# A nanobody against the helical face of a DUF6538 protein

The surface covered by this nanobody, on a DUF6538 domain-containing protein from Paracoccaceae, was mostly helical. Exposed hydrophobic side chains lay among glutamates, next to an arginine-bearing patch, a strand and the target's N-terminus. All structures and outcomes here came from computational assessment of the interface, not from experiment.

Target sequence: MKPILRGTTYHLRKRVPQRYRPVEPRDTVWISLHTDSEKVAKAKAPAAWSELVEAWEAKLFGKEADAEQFFEAAK

Starting nanobody: QVQLQESGGGLVQAGSSLRLACAATGSTSNIKYMGWYRQAPGKQRGMVAIISSRGVPRYADSVKGRFTISRDNAKNTVYLQMNSLKPEDTATYYCHAILVLVDGDDGDIYEYWGQGTQVTVSS

Structure prediction before any mutation:
């Protein structure tokens, strides 16, 4: 995972995994690492990525749970 | 990679409790999320509960207050305590794991599924 300097701070650029495309309309996302140090950015990157995946998983969980509930109600 | 083994399913009466377990083996150090899905005949597979590696759980509304997900990172095992079971909880329950790659170049996720364990709740 290689951080990219964007202006004065490093960012991650990540293609959205296929699992999360139902809840993420962007094809690619940019995540600020809030640092001008490449070394600090590399250290922060795994956690930043995991937090984004956690946020996507929470959205997907709500959508899939709602779909099951909706199916049952339609009976 | 990762293999998931479910246990704890069975046939019980409404109001009873069951505890499901799912043990992960293989390359388990990268598992960030584990959880449970269920699928009943004639329905889509739906998310029941998920727990992060930090122990933060989320639940479907239909099971909140009755089910508790927990995780033992030392054993690479996730549990689903199911209390106050209803006939509507009857389903095949699947363990699910998500690996989040931390290597900087690929950033991908990998998903693994168990074979499923049957839970049947009679009225």
């Amino acid at each position: 995972m290689k951080p990219i300097l964007r202006g004065t701070t490093y960012h991650l650029r990540k293609r959205v995994p296929q699992r999360y495309r139902p809840v993420e309309p962007r094809d690619t996302v940019w995540i600020s690492l809030h640092t001008d140090s490449e070394k600090v950015a590399k250290a922060k990157a795994p956690a930043a990525w995991s937090e984004l995946v956690e946020a996507w998983e929470a959205k997907l969980f709500g959508k899939e749970a709602d779909a099951e509930q909706f199916f049952e109600a339609a009976k | 990679q990762v293999q998931l083994q479910e246990s704890g399913g069975g046939l019980v009466q409404a109001g009873s409790s069951l505890r499901l377990a799912c043990a992960a083996t293989g390359s388990t150090s990268n598992i960030k999320y584990m959880g449970w899905y269920r699928q009943a005949p004639g329905k889509q597979r739906g998310m029941v509960a998920i727990i992060s590696s930090r122990g933060v759980p989320r639940y479907a509304d239909s099971v909140k207050g009755r089910f508790t997900i927990s995780r033992d990172n030392a054993k690479n095992t996730v549990y689903l305590q199911m209390n106050s079971l209803k006939p509507e909880d009857t389903a095949t329950y699947y363990c699910h794991a998500i690996l989040v790659l931390v290597d900087g170049d690929d950033g991908d996720i990998y998903e693994y599924w168990g074979q499923g364990t049957q839970v049947t709740v009679s009225s």

Numbering is sequential along each chain and follows no antibody scheme. At the start, the binder's CDR3 loop covered target Pro17, Arg19 and Tyr20, along with Pro46, Trp49 and Val53, and reached Met1. CDR1 met target Glu54, while CDR2 and the adjoining framework lay against target Glu57, Ala58, Phe61 and Glu64. A script chose the edits, and each variant was built from and compared with the reference, meaning the best design up to that point.

## The central helix and its flanks

Changing binder Tyr33 to Ser in CDR1 and Arg58 to Tyr in CDR2 gave a variant predicted to bind more weakly. Tyr33 had rested on target Glu54, and Arg58 on target Ala58. The variant could not be placed reliably on the target, so its contacts were unknown, and neither edit could be singled out.

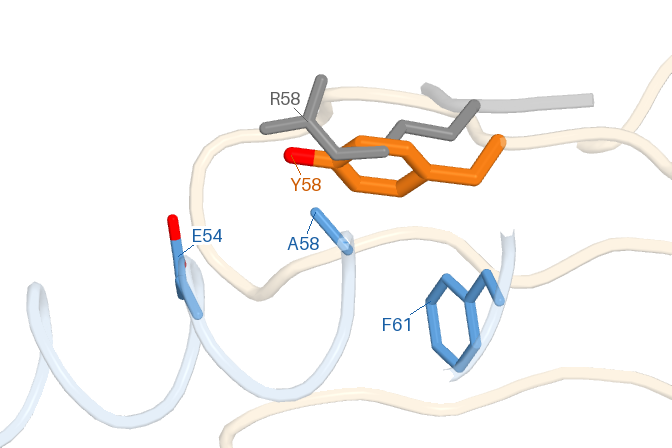
Binder Arg58 to Tyr, with the old side chain in gray, the new one in orange and target Glu54, Ala58 and Phe61 in blue. Throughout, dashed lines are the polar contacts of just the one model drawn; the text follows the consensus of the predictions, so the two can differ.

With Arg58 to Tyr paired instead with Ile98 to Gln in CDR3, the binder was predicted to bind far more weakly. Ile98 had lain against target Arg19, and again no dependable arrangement emerged. A polar amide may be a poor partner for the hydrocarbon part of that arginine, although the edit beside target Ala58 could also have contributed.

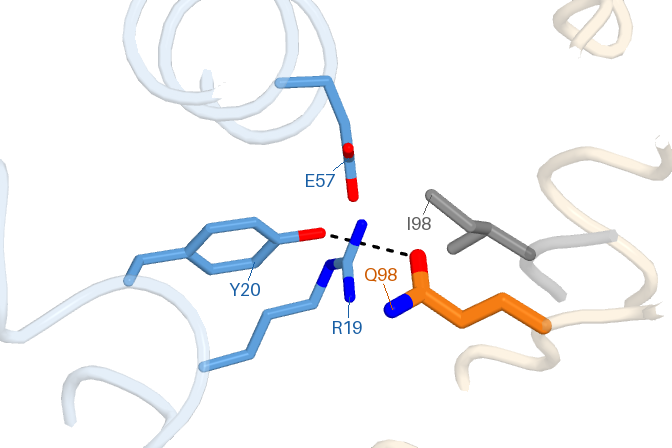
Binder Ile98 to Gln beside target Arg19, Tyr20 and Glu57.

Binder Tyr33 to Ala, made alone, weakened predicted binding. It removed the ring that had covered target Glu54 and left the binder's position uncertain. This suggested that the site needed more packing surface than a methyl group could supply.

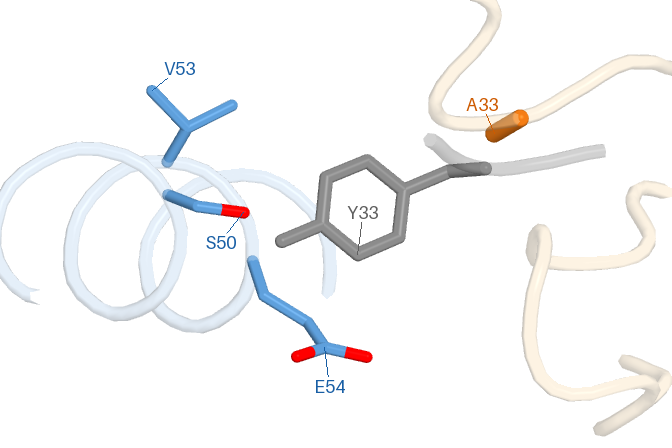
Binder Tyr33 to Ala near target Ser50, Val53 and Glu54.

Asp106 to Asn in the binder's CDR3 left predicted binding essentially unchanged and was not kept. The aspartate had only grazed target Lys14, and the asparagine found no consistent partner. The negative charge therefore seemed to contribute little, despite the nearby lysine.

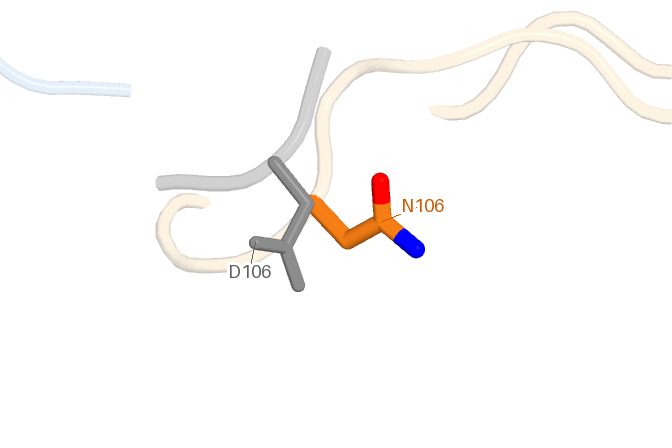
Binder Asp106 to Asn, with no target residue close enough to be drawn.

A variant combining Tyr33 to Trp with Ile98 to Val was predicted to bind about as tightly as the reference, which stayed in place. The larger ring reached target Val53 and Glu57 as well as Glu54, and the valine still met target Arg19. Binder Lys32 gained packing and a salt bridge with target Glu54, but binder Val102 lost its contact with target Pro46. The gains and losses may have cancelled.

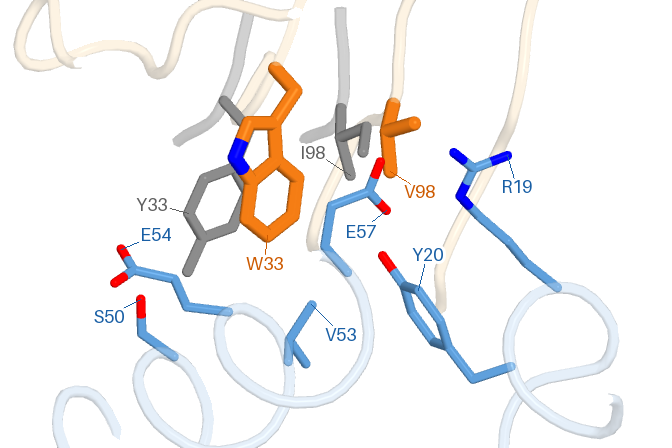
Binder Tyr33 to Trp and Ile98 to Val among target Arg19, Tyr20, Val53, Glu54 and Glu57.

With Tyr33 to Phe alone, the binder was predicted to bind more tightly, and this variant became the reference. The phenyl ring lay against target Glu57 in addition to Glu54, and binder Lys32 formed a salt bridge with target Glu54. Binder Asp61 also came near target Asp66, a potentially repulsive pairing. Removing the hydroxyl plausibly let the ring settle better along the glutamates' carbon chains while preserving the surface that alanine lacked.

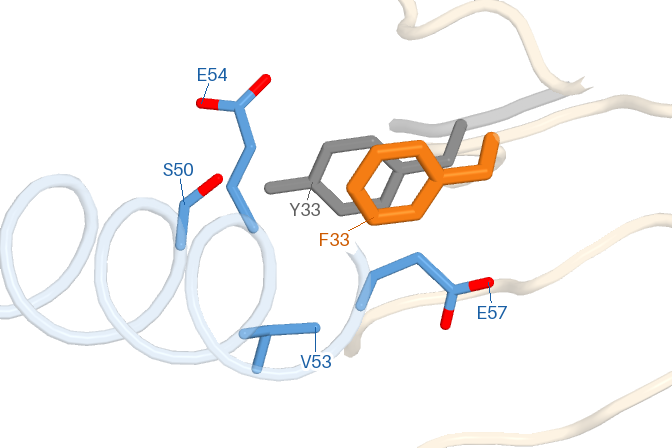
Binder Tyr33 to Phe against target Ser50, Val53, Glu54 and Glu57.

## Around target Trp49 and Glu54

Predicted binding weakened when binder Phe33 to Arg was combined with Gly107 to Trp in CDR3. Phe33 had covered target Glu54 and Glu57, while Gly107 had only skimmed target Lys14 and Trp49. Arginine might seem a natural partner for glutamates, but the variant yielded no trustworthy complex. Either the lost ring in CDR1 or the added bulk in CDR3 could have been responsible.

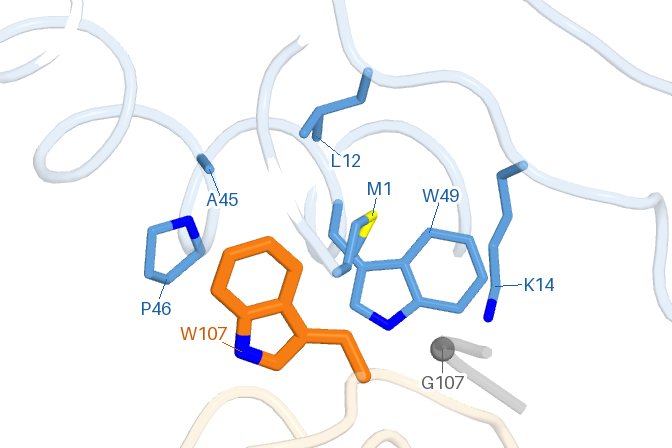
Binder Gly107 to Trp near target Met1, Leu12, Lys14 and Trp49.

The variant carrying Val100 to Tyr in CDR3 was predicted to bind more weakly. The valine had sat on target Val53, and the tyrosine kept that contact while adding packing against target Trp49 and a hydrogen bond to target Ser50. These contacts did not explain the loss, though fitting a large ring there may have strained the loop.

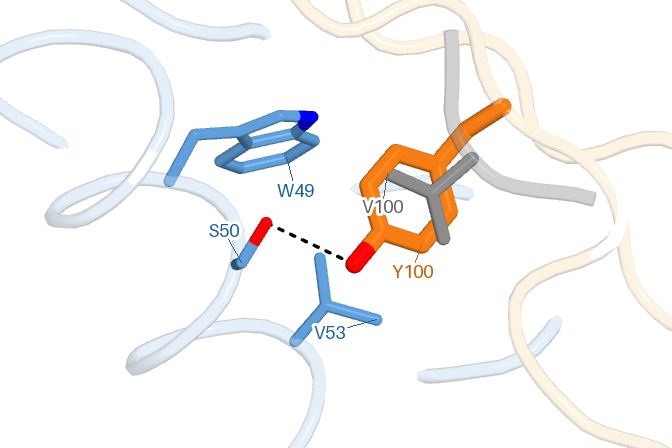
Binder Val100 to Tyr beside target Trp49, Ser50 and Val53.

Ser52 to Asn in CDR2, together with Gly107 to Leu, produced a binder predicted to bind more tightly, and both edits were carried forward. Where the serine had scarcely reached target Glu54, the asparagine formed a hydrogen bond to it. The leucine nestled against target Met1, Leu12, Lys14 and Trp49, and its backbone made a hydrogen bond to Lys14. Both the longer polar side chain and the filling of a largely hydrophobic space were plausible benefits, but neither was tested alone.

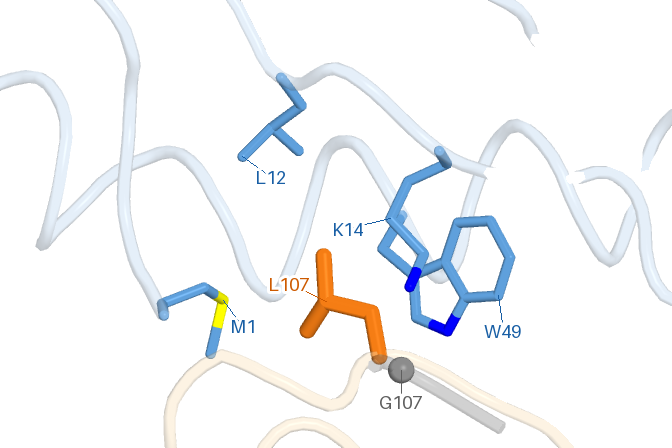
Binder Gly107 to Leu among target Met1, Leu12, Lys14 and Trp49.

After the CDR3 edits Ile98 to Glu and Leu101 to Ile, the binder was expected to bind far more weakly. In the reference, Ile98 had leaned on target Arg19, and the Leu101 backbone had been hydrogen-bonded to target Trp49. No reliable placement was found for the variant. As with glutamine earlier, a polar group at position 98 may have been costly to bury, though a branch next to the backbone at 101 could also have disturbed the loop.

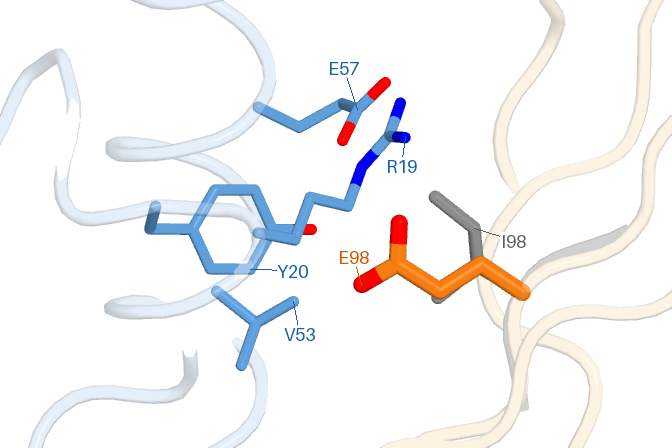
Binder Ile98 to Glu, with the variant laid onto the earlier design's pose, near target Arg19, Tyr20, Val53 and Glu57.

Editing Val100 to His and Val102 to Ile in the binder's CDR3 led to weaker predicted binding. The histidine retained target Val53 and added Ser50, whereas the isoleucine, despite its extra carbon, kept little of the valine's contact with target Pro46. Taken with the tyrosine at position 100, this suggested that the stretch suited compact side chains, although the two edits were not separated.

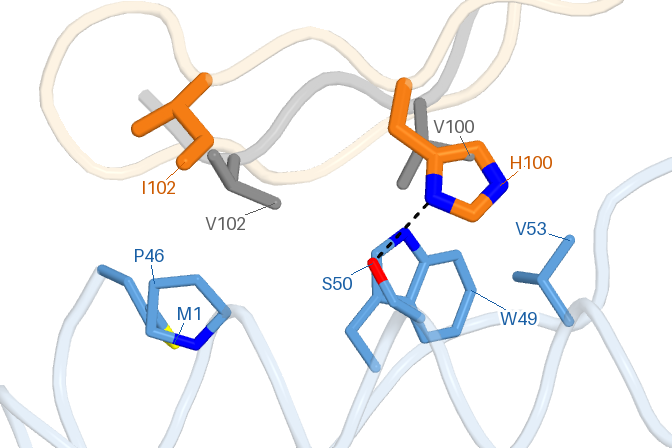
Binder Val100 to His and Val102 to Ile along target Pro46, Trp49, Ser50 and Val53.

## The edges at target Phe61 and Met1

Binder Ile50 to Pro in CDR2 and Gly104 to Gln in CDR3 made no clear difference to predicted binding, and neither was retained. The proline kept the isoleucine's contact with target Phe61 but not with Glu57. Gly104 had been at the margin of target Met1, whose backbone now formed hydrogen bonds with those of binder Gln104 and Asp103. A gain at one edge may have offset a loss at the other.

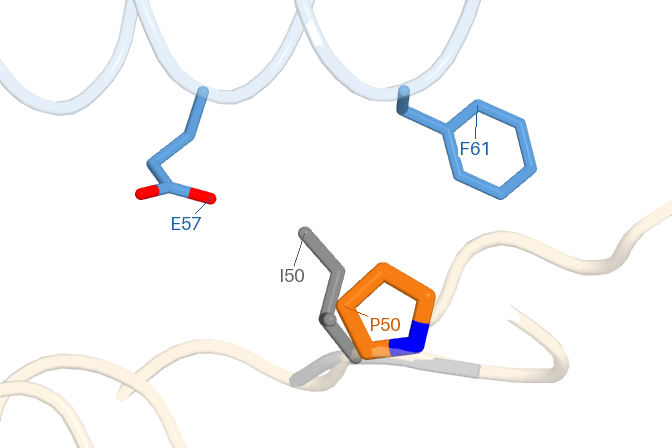
Binder Ile50 to Pro beside target Glu57 and Phe61.

The single edit Arg58 to Leu gave a binder predicted to bind more weakly. Both side chains lay against target Ala58 and Phe61, so the contacts offered no direct explanation. Arginine's length, or its positive charge near an acidic helix, may have mattered, which would also fit the earlier variants with tyrosine here.

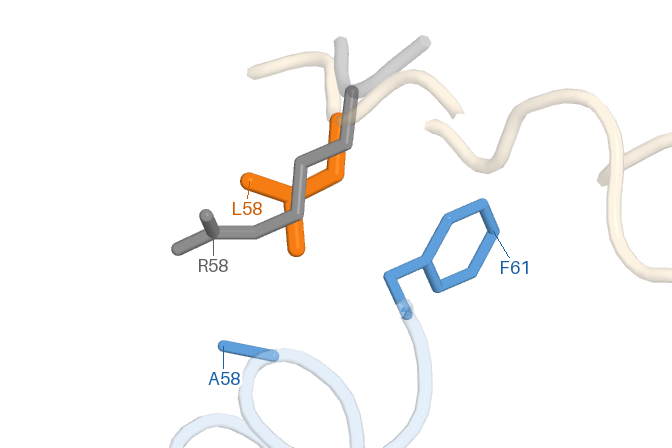
Binder Arg58 to Leu against target Ala58 and Phe61.

## CDR3 across the target's Arg19 patch and Trp49

With Ile109 to Tyr in CDR3, the binder was predicted to bind far more weakly. The isoleucine had fitted among target Pro17, Arg19, Tyr20 and Val53, and the tyrosine kept only Pro17 and Tyr20. New contacts elsewhere did not compensate: binder Val100 met target Ser50, binder Leu107 met target Ala45, and binder Asp106 hydrogen-bonded to the target Met1 backbone. The ring was probably too large for the site and shifted the loop.

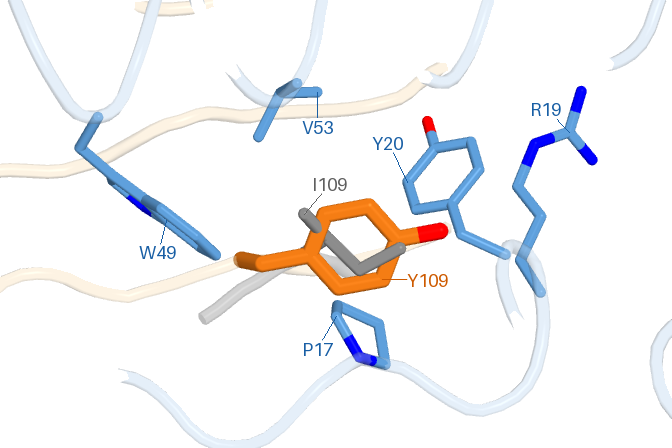
Binder Ile109 to Tyr among target Pro17, Arg19, Tyr20, Trp49 and Val53.

Binder Ile98 to Leu and Gly104 to Ser together tightened predicted binding, and the variant became the reference. The leucine traded packing on target Arg19 for light contact with Arg19, Tyr20, Val53 and Glu57. The serine's backbone formed a hydrogen bond with that of target Met1, which the glycine had only brushed. A less flexible loop or an easier hydrophobic fit might have helped, but the contacts did not settle which.

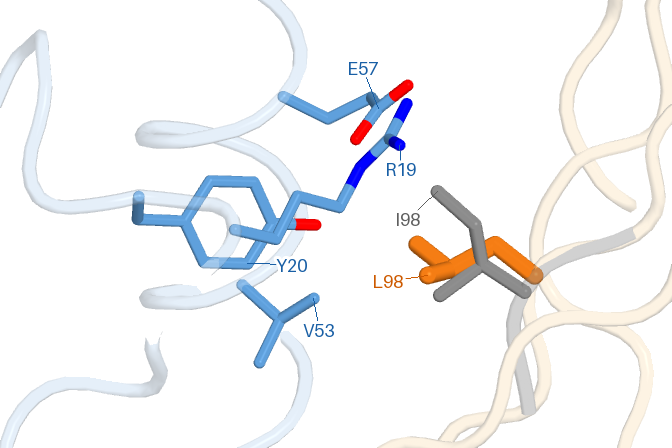
Binder Ile98 to Leu near target Arg19, Tyr20, Val53 and Glu57.

A variant with Leu101 to Thr and Ile109 to Val was predicted to bind much like the reference and was not adopted. The backbone hydrogen bond from position 101 to target Trp49 persisted. The shorter valine held target Pro17, Tyr20 and Val53 but no longer reached Arg19. Farther away, binder Ala60 lost its packing with target Ala65, and binder Asp61 its backbone hydrogen bond to target Asp66.

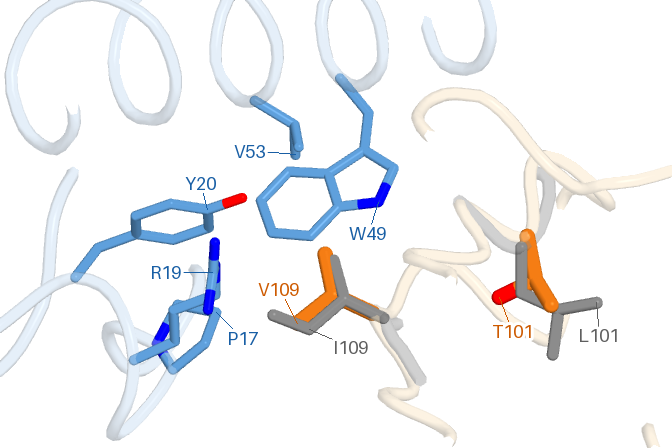
Binder Ile109 to Val and Leu101 to Thr with target Pro17, Arg19, Tyr20, Trp49 and Val53.

Carrying Leu101 to Thr alone, the binder was predicted to bind more tightly, and the edit was kept. The contacts did not account for this, since the backbone bond to target Trp49 remained and binder Asp105 lost a backbone hydrogen bond with target Met1. Threonine may have suited the loop's shape or exposure to water better. The comparison also implied that valine at binder position 109 had cancelled this benefit in the preceding variant.

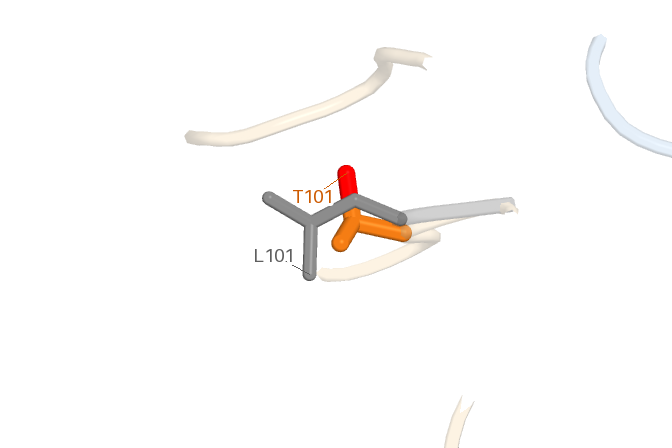
Binder Leu101 to Thr, with no target residue near enough to be shown.

## The CDR3 tip beside target Met1 and Pro46

Predicted binding held steady after binder Ser104 to Phe, so the serine stayed. In this comparison both residues made only glancing contact with target Met1, suggesting that the backbone bond seen earlier was not a stable feature. The ring apparently found no useful surface to cover.

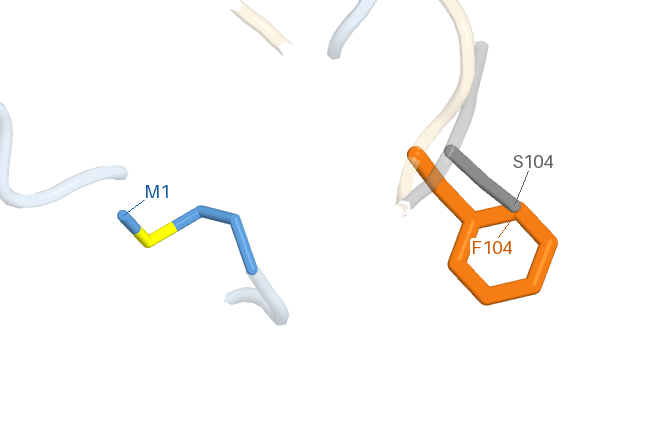
Binder Ser104 to Phe beside target Met1.

Val102 to Ala and Asp108 to Gly, both in CDR3, yielded a binder predicted to bind more weakly. The alanine hardly reached target Pro46, on which the valine had rested. The glycine preserved the aspartate's backbone hydrogen bond to target Trp49, and binder Val100 gained contact with target Ser50. Reduced packing, a more flexible loop or both could have caused the decline.

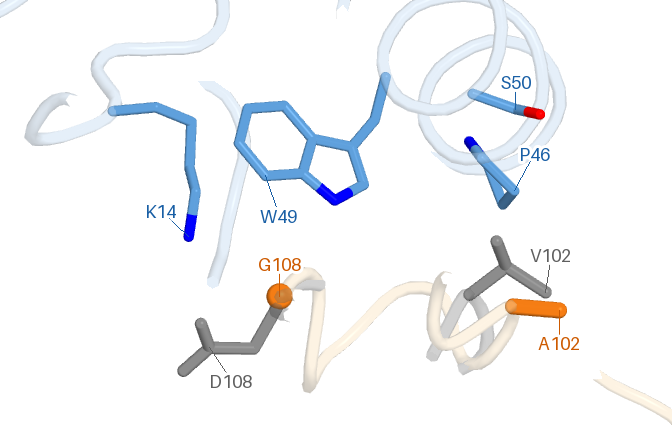
Binder Val102 to Ala and Asp108 to Gly near target Lys14, Pro46, Trp49 and Ser50.

## The interface as a whole

The best design carried Tyr33 to Phe, Ser52 to Asn, Ile98 to Leu, Leu101 to Thr, Gly104 to Ser and Gly107 to Leu. It was predicted to bind far more tightly than the starting nanobody, and its interface was modelled with confidence.

Final nanobody: QVQLQESGGGLVQAGSSLRLACAATGSTSNIKFMGWYRQAPGKQRGMVAIINSRGVPRYADSVKGRFTISRDNAKNTVYLQMNSLKPEDTATYYCHALLVTVDSDDLDIYEYWGQGTQVTVSS

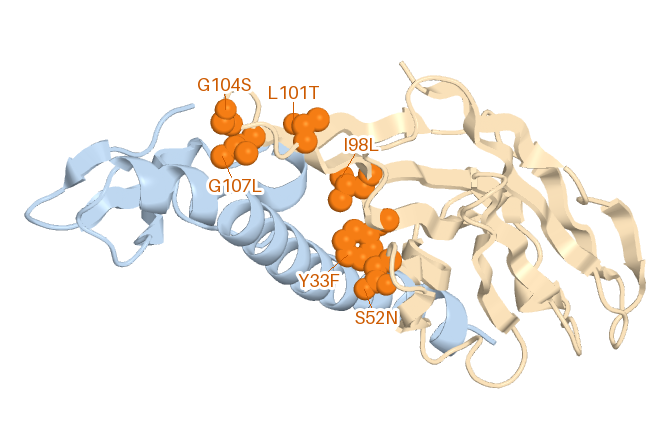
The whole final complex, with the target in pale blue, the binder in pale orange and the side chains that differ from the start as orange spheres.

Along the acidic helix, the predictions favored an aromatic ring at binder position 33, with phenylalanine lying across target Glu54 and Glu57. Around it, binder Lys32 and Arg54 formed salt bridges with target Glu54, and binder Asn52 added a hydrogen bond. Binder Met47, Ile50 and Arg58 covered target Phe61, with arginine preferred to leucine at 58, and binder Arg38 paired with target Glu68.

In CDR3, the predictions favored aliphatic side chains of closely matched size. Binder Ile109 spanned target Pro17, Arg19, Tyr20 and Val53, while binder Val100 and Val102 rested on target Val53 and Pro46, respectively. Binder Leu107, against target Met1, Leu12 and Trp49, and binder Leu98 fitted this pattern, though each arrived with another edit. Target Arg19 took a hydrogen bond with binder Tyr37 and a salt bridge with binder Glu111. Target Trp49 bonded to the binder backbone at 108 and at 101, where threonine was preferred.

The predictions argued against stripping the ring from binder position 33 or adding one at 100 or 109. On the less direct evidence of paired edits, they also disfavored polar side chains at 98 and replacing the valine at 102. Binder positions 104 and 106 tolerated the changes tried, and elsewhere a close fit appeared to matter more than extra contacts.